# Designing a minibinder against a Chloroflexota protein

The target is the pyridoxamine 5'-phosphate oxidase putative domain-containing protein from unclassified Chloroflexota.

Target sequence: MPRALPAELPAPLLRLLDGEDLERKEGETLLLLTAAPDGWPRLALLSVGEVYAPSATELRLALWPDSRTTANLAANGRATLSAIIDGVTYDVEVEARREGDVPLGTWSAARFAATVRSVRSDTVGYAEITSGVRYRLKDAPKVLERWRRQVAALREGRREEEPEPDGMD

Starting binder: SEEIREEMIEIAKEHIEQYKKDNGLSDDDFDSHHNEIFNLMEELEEVFEKFLEENGEDPEDYEDEFKKIFKMLFKNR

This is the structural model for those sequences.
């Protein structure tokens, strides 16, 4: 039965998104749902390297800057995150704003700060929920190394983007 | 130089197309799977560094050029 929860991340979701034990979480996914201006929802599949929870009421996201998902989120500030953990669905509605960049070498992801506005959990009585989408990484060491850098950047507070020097020699 | 910049652009375009071909991807897949595009970006950085070193250039001198090329190649229109 669907259940409204406090506007705080429940403990299983906090543990998933705490930035720890990324190796053990390689297969875990979250769906990020945004709304396009034309009314069609857009889905992106995220992993624990793209979503970090610094507290029960806040999430930080590392997204590809030139995606439709990122454009939607920047435009209206609203998304739903959906995850399935141990037979329970969790749907989290957030309000988000762009907060600079996540530097990843010579490129950057878009950084978003998000506030949790609504949490629902659900189970069913007629069936057992088994899993959501699961990954197995083909090059786990390489991907996990990038995820550690992403999470390290997301743990830090917001930084103002450094302006490019004008008239470089 | 402008010649090196033009070659970096061409090398990047070739690598992107080969990456998509090797993995059975379209541009829409990058939009839905941000980890995929992040992986491609790491590969492009490696390709640029190898090219620059082979041409006697220091990749650190080209960090701004990397950013400009990536913006141009992945800009939505």

All structures and effects on binding described here are computed predictions, not measurements.

## The binder's helix 3

What does F38→M do to the starting design, our initial template? The mutant underperforms in silico. The binder's F38 rests against the target's L63, W64, A109, R146 and Q150. Methionine reaches W107 but lets go of A109 and Q150, and the binder's D28 loses its salt bridge to target R68. A broad ring probably fills this site better than a flexible chain.

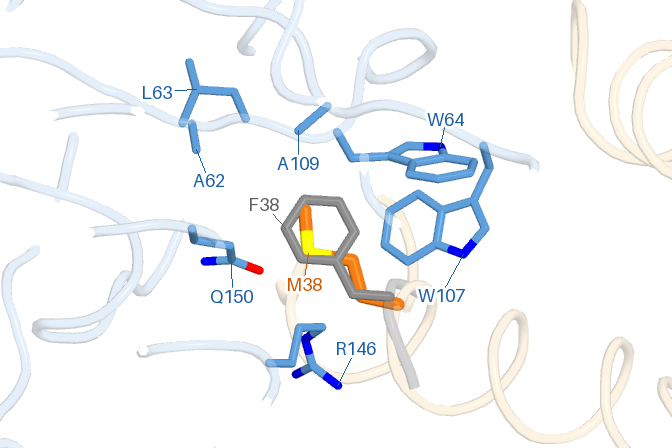
F38→M among target L63, W64, W107, A109, R146 and Q150, with the old side chain gray, the new one orange and target residues blue. Only one of the repeated predictions is pictured each time, with dashes for its possible hydrogen bonds; a bond that most other predictions lack is treated as absent in the text.

How does E42→T fare, one turn along the helix? It is predicted to be tolerated, with little change. Glutamate forms salt bridges with the target's R146 and R149, whereas the short, neutral threonine only grazes W107, K142 and R146. Those charge pairs appear dispensable. With nothing gained, the template keeps E42.

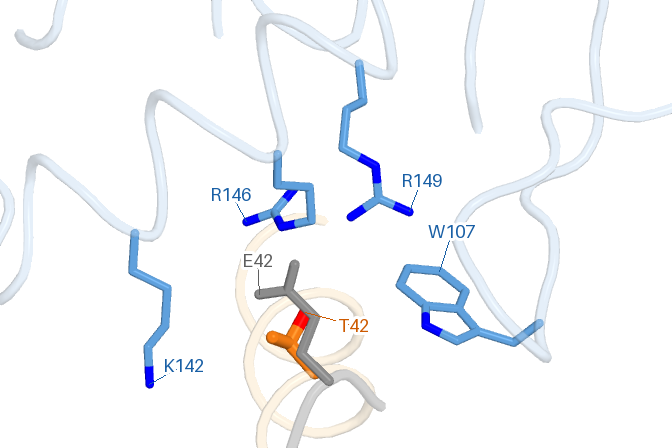
E42→T near target W107, K142, R146 and R149.

What follows from N35→H? The predicted effect is strongly negative. The binder's N35 hydrogen-bonds to the target's E50, R146 and W147, and with histidine the complex cannot be modelled confidently. A small amide can both donate and accept hydrogen bonds, and the bulkier ring probably cannot meet the same partners in the space available.

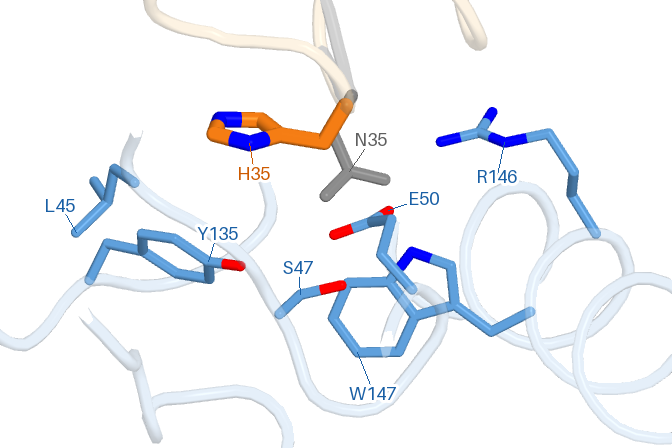
N35→H beside target S47, E50, R146 and W147.

## Helix 2 and the neighboring contacts

Does D31→E change anything? The modelled interaction stays about as strong. Like aspartate, glutamate lies against the target's S67 and R68 and hydrogen-bonds to the R68 backbone. The salt bridges from binder positions 28 and 31 to R68 disappear, as does the packing of binder H34 on target S67. The backbone bond may matter more than the charge pairing. The template retains D31.

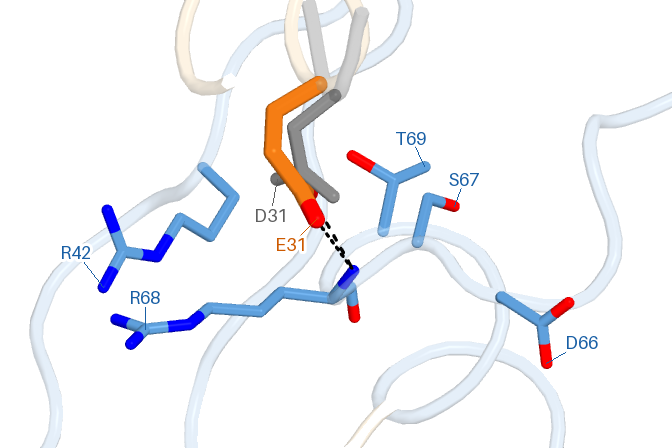
D31→E next to target S67 and R68.

What comes of S32→L + M41→F + F66→L + F70→H? This mutant outperforms the template in silico and takes its place. L32 preserves the backbone hydrogen bond with the target's L45 and adds nonpolar contact with L43 and A44. The other new residues keep their predecessors' target partners: F41 touches W64 and W107, L66 touches T106, and H70 touches W107. The binder's F30 and R77 also settle against target W64. Broader packing may explain the gain, but no single replacement can be credited.

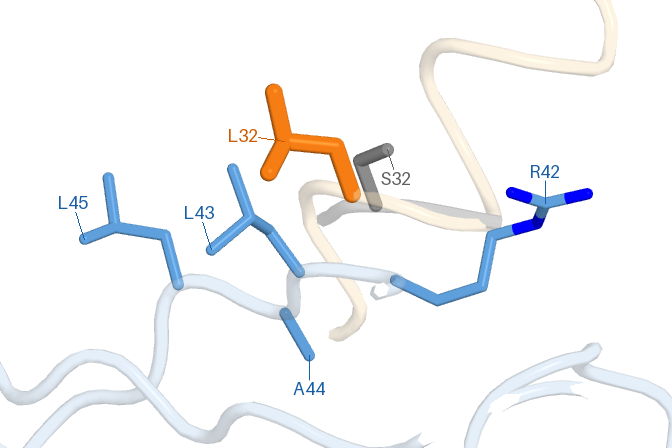
S32→L alongside target L43, A44 and L45.

How does the template respond to F30→I + D31→E + H33→Y + H34→F? The combination is predicted to be severely damaging, and yields no reliable binding geometry. In the template, F30 leans on the target's W64, while D31, H33 and H34 hydrogen-bond to the R68 backbone, Y135 and the W64 backbone, respectively. Phenylalanine at 34 cannot supply a side-chain hydrogen bond, but this mutant cannot separate that loss from the others.

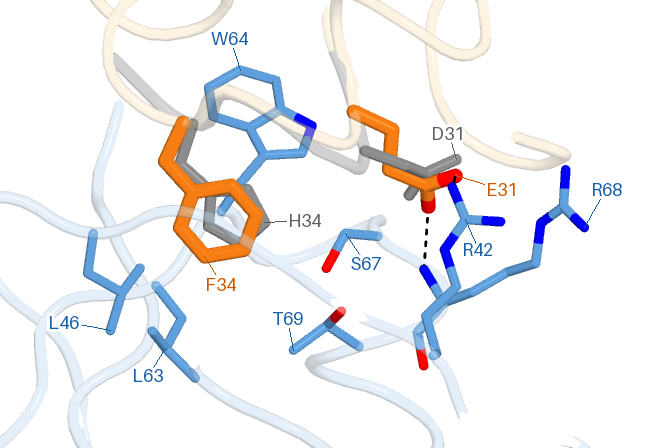
H34→F and D31→E near target L46, L63, W64, S67 and R68.

And what about D31→F alone? It is expected to reduce affinity sharply. Aspartate sits against the target's S67 and R68, and with phenylalanine the binder has no dependable placement. Since glutamate is tolerated and retains the bond to the R68 backbone, this position probably needs a hydrogen-bond acceptor, which a bulky hydrocarbon ring lacks.

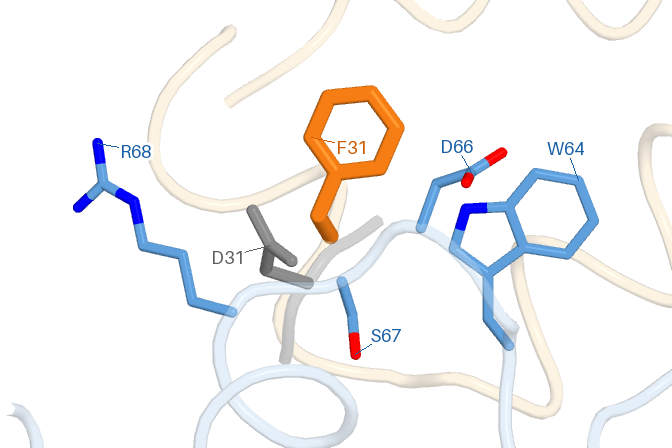
D31→F near target D66, S67 and R68.

## Around the target's W64 and W107

What is the effect of F41→H in helix 3? The modelled interaction gets stronger, and H41 enters the template. Phenylalanine touches both of the target's tryptophans, W64 and W107, while histidine touches only W107. Meanwhile, the binder's H70 gains packing and a hydrogen bond with target T106. The smaller, polar ring may help indirectly, by letting its neighbors fit more closely.

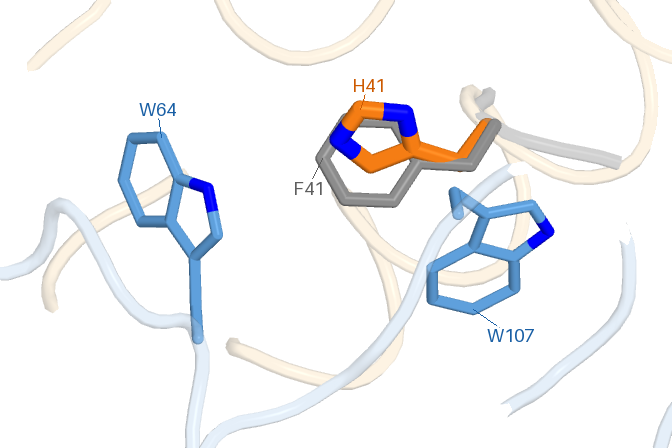
F41→H beside target W64 and W107.

How does F74→M in helix 4 compare? The predicted effect is negative. The binder's F74 lies against target W64, and methionine extends that contact to P65 and W107. However, the binder's R77 loses both its contact with W64 and its hydrogen bond to the target's D66 backbone. The rigid ring may help position the end of the binder.

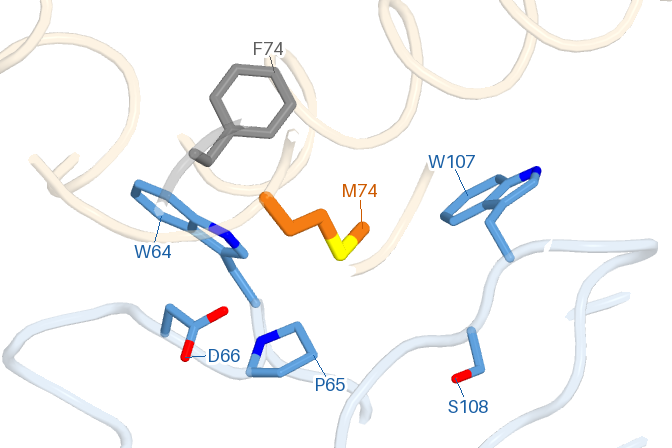
F74→M near target W64, P65, D66 and W107.

What happens with I37→A, back in helix 3? It is predicted to be advantageous, and the mutant becomes the template. Alanine still touches the target's W64, the binder's H41 now hydrogen-bonds to that residue, and binder F74 gains contact with target D66. The salt bridge from binder E42 to target R149 is lost. Removing the branched side chain plausibly lets the binder nestle around the tryptophan.

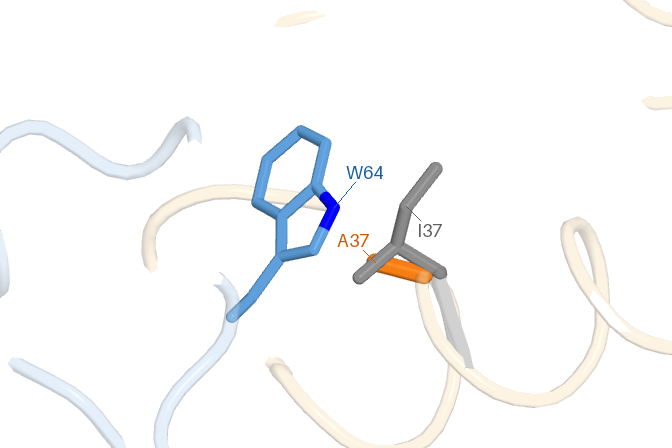
I37→A against target W64.

How does F74→M fare with A37 in place? The mutant again underperforms in silico. Methionine keeps the target's W64 and trades D66 for P65 and W107, while the salt bridge from binder E42 to target R149 returns. This time R77 loses nothing, so it cannot explain both results. A preference for a flat ring beside W64 fits both, though the contacts do not establish it.

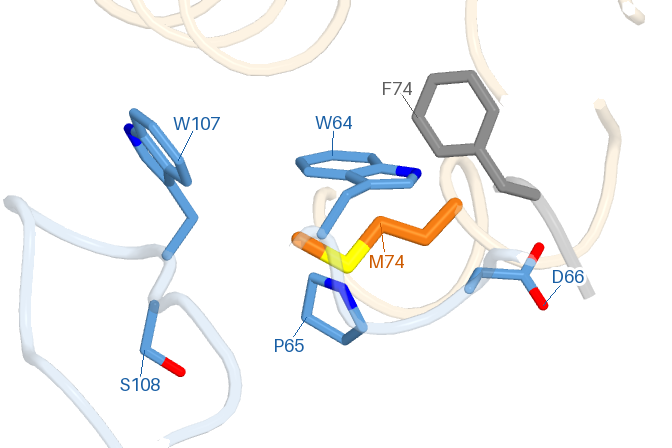
F74→M in the A37 template, near target W64, P65, D66 and W107.

## Across helices 2, 3 and 4

What does D28→I + H34→A + F38→E + E42→Y do? It is expected to reduce affinity greatly, and no credible complex emerges. The replacements remove the acids that pair with target R68 and R146, along with the histidine that hydrogen-bonds to the W64 backbone and S67. They also put a negative charge at 38, in a largely nonpolar site that borders the target's acidic E50. Any of these could contribute.

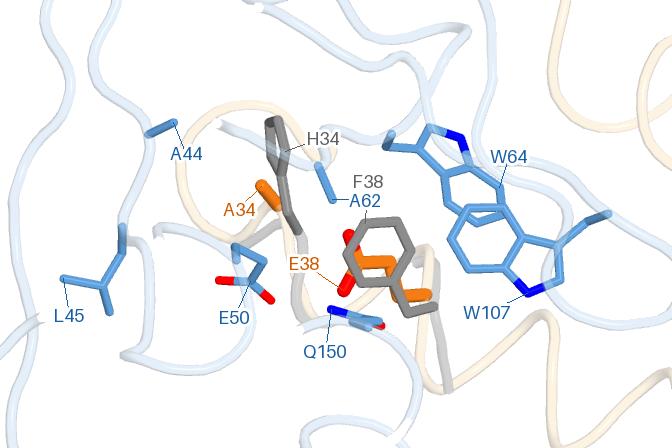
F38→E and H34→A near target A44, E50, W64 and W107.

What is the result of H70→N in helix 4? The modelled interaction gets much weaker. Histidine hydrogen-bonds to the target's T106 and presses against both T106 and W107, whereas asparagine hardly reaches either. The binder's E45 also loses contact with target G105. Polarity alone seems insufficient: a ring, whether histidine or the original phenylalanine, has the reach to meet W107.

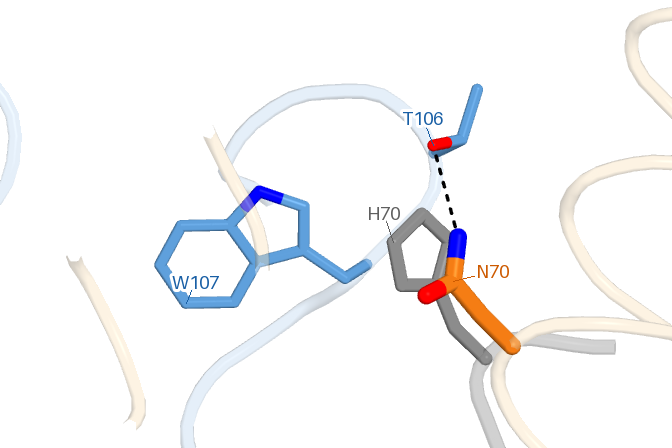
H70→N beside target T106 and W107.

What if position 41 is changed back, with H41→F? The predicted effect is strongly negative. Phenylalanine touches the target's W64 and W107 but cannot make histidine's hydrogen bond to W64. The binder's F30 and E45 also lose contact with target W64 and G105, respectively. New links from binder N39 to target R146 and from binder E42 to target R149 do not compensate. Both comparisons at 41 suggest that the smaller, polar ring suits this spot.

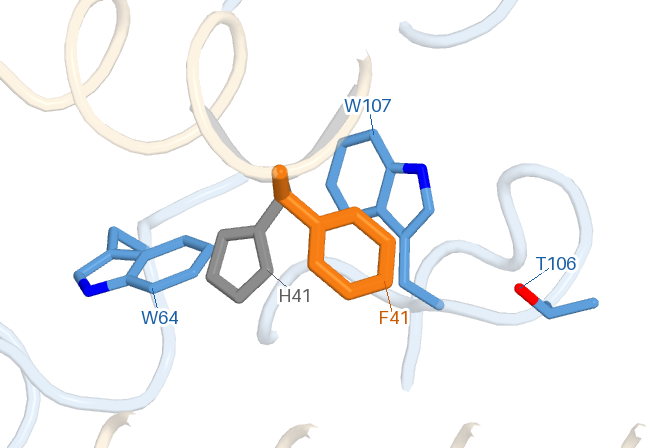
H41→F near target W64, T106 and W107.

How does F30→I in helix 2 perform by itself? It is predicted to be highly damaging. The binder's F30 rests on the target's W64, and with isoleucine no trustworthy arrangement is found. A branched aliphatic group apparently cannot stand in for the ring, whether in touching W64 or in supporting the binder's fold. This replacement could by itself account for the outcome of the earlier combination containing it.

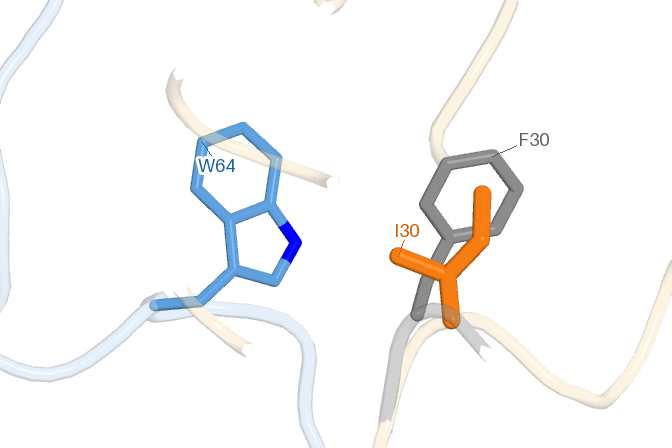
F30→I beside target W64.

## The interface as a whole

The best design carries S32→L + I37→A + M41→H + F66→L + F70→H. It far outperforms the starting binder in silico, and its interface is modelled with confidence.

Final binder: SEEIREEMIEIAKEHIEQYKKDNGLSDDDFDLHHNEAFNLHEELEEVFEKFLEENGEDPEDYEDELKKIHKMLFKNR

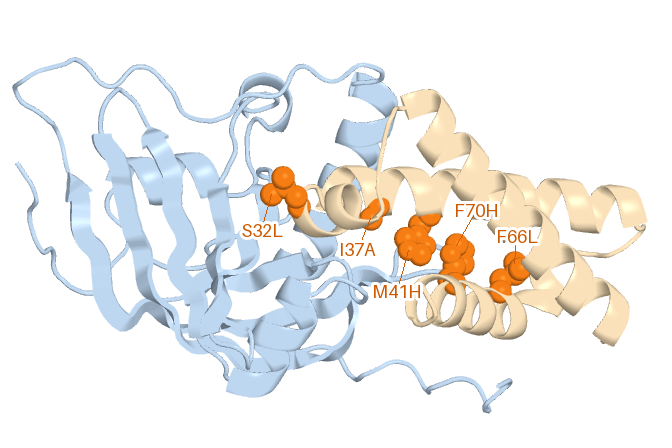
The final complex, with the target pale blue, the binder pale orange and side chains that differ from the start shown as orange spheres.

The predictions favor a binder that surrounds the target's W64 and W107 with well-fitted rings: phenylalanine at binder positions 30, 38 and 74, histidine at 41 and 70, and a small alanine at 37 to leave room. Around them, they favor a compact amide at 35 for target E50, R146 and W147, and an acidic acceptor at 31 for the R68 backbone. The binder's L32, H33, H34 and L66 also contact the target, but their individual contributions are untested.

The predictions argue against aliphatic substitutes for those phenylalanines, phenylalanine at 31 or 41, histidine at 35 and a short amide at 70. Salt bridges to the target's R68, R146 and R149 appear less important than close fit and well-placed hydrogen bonds.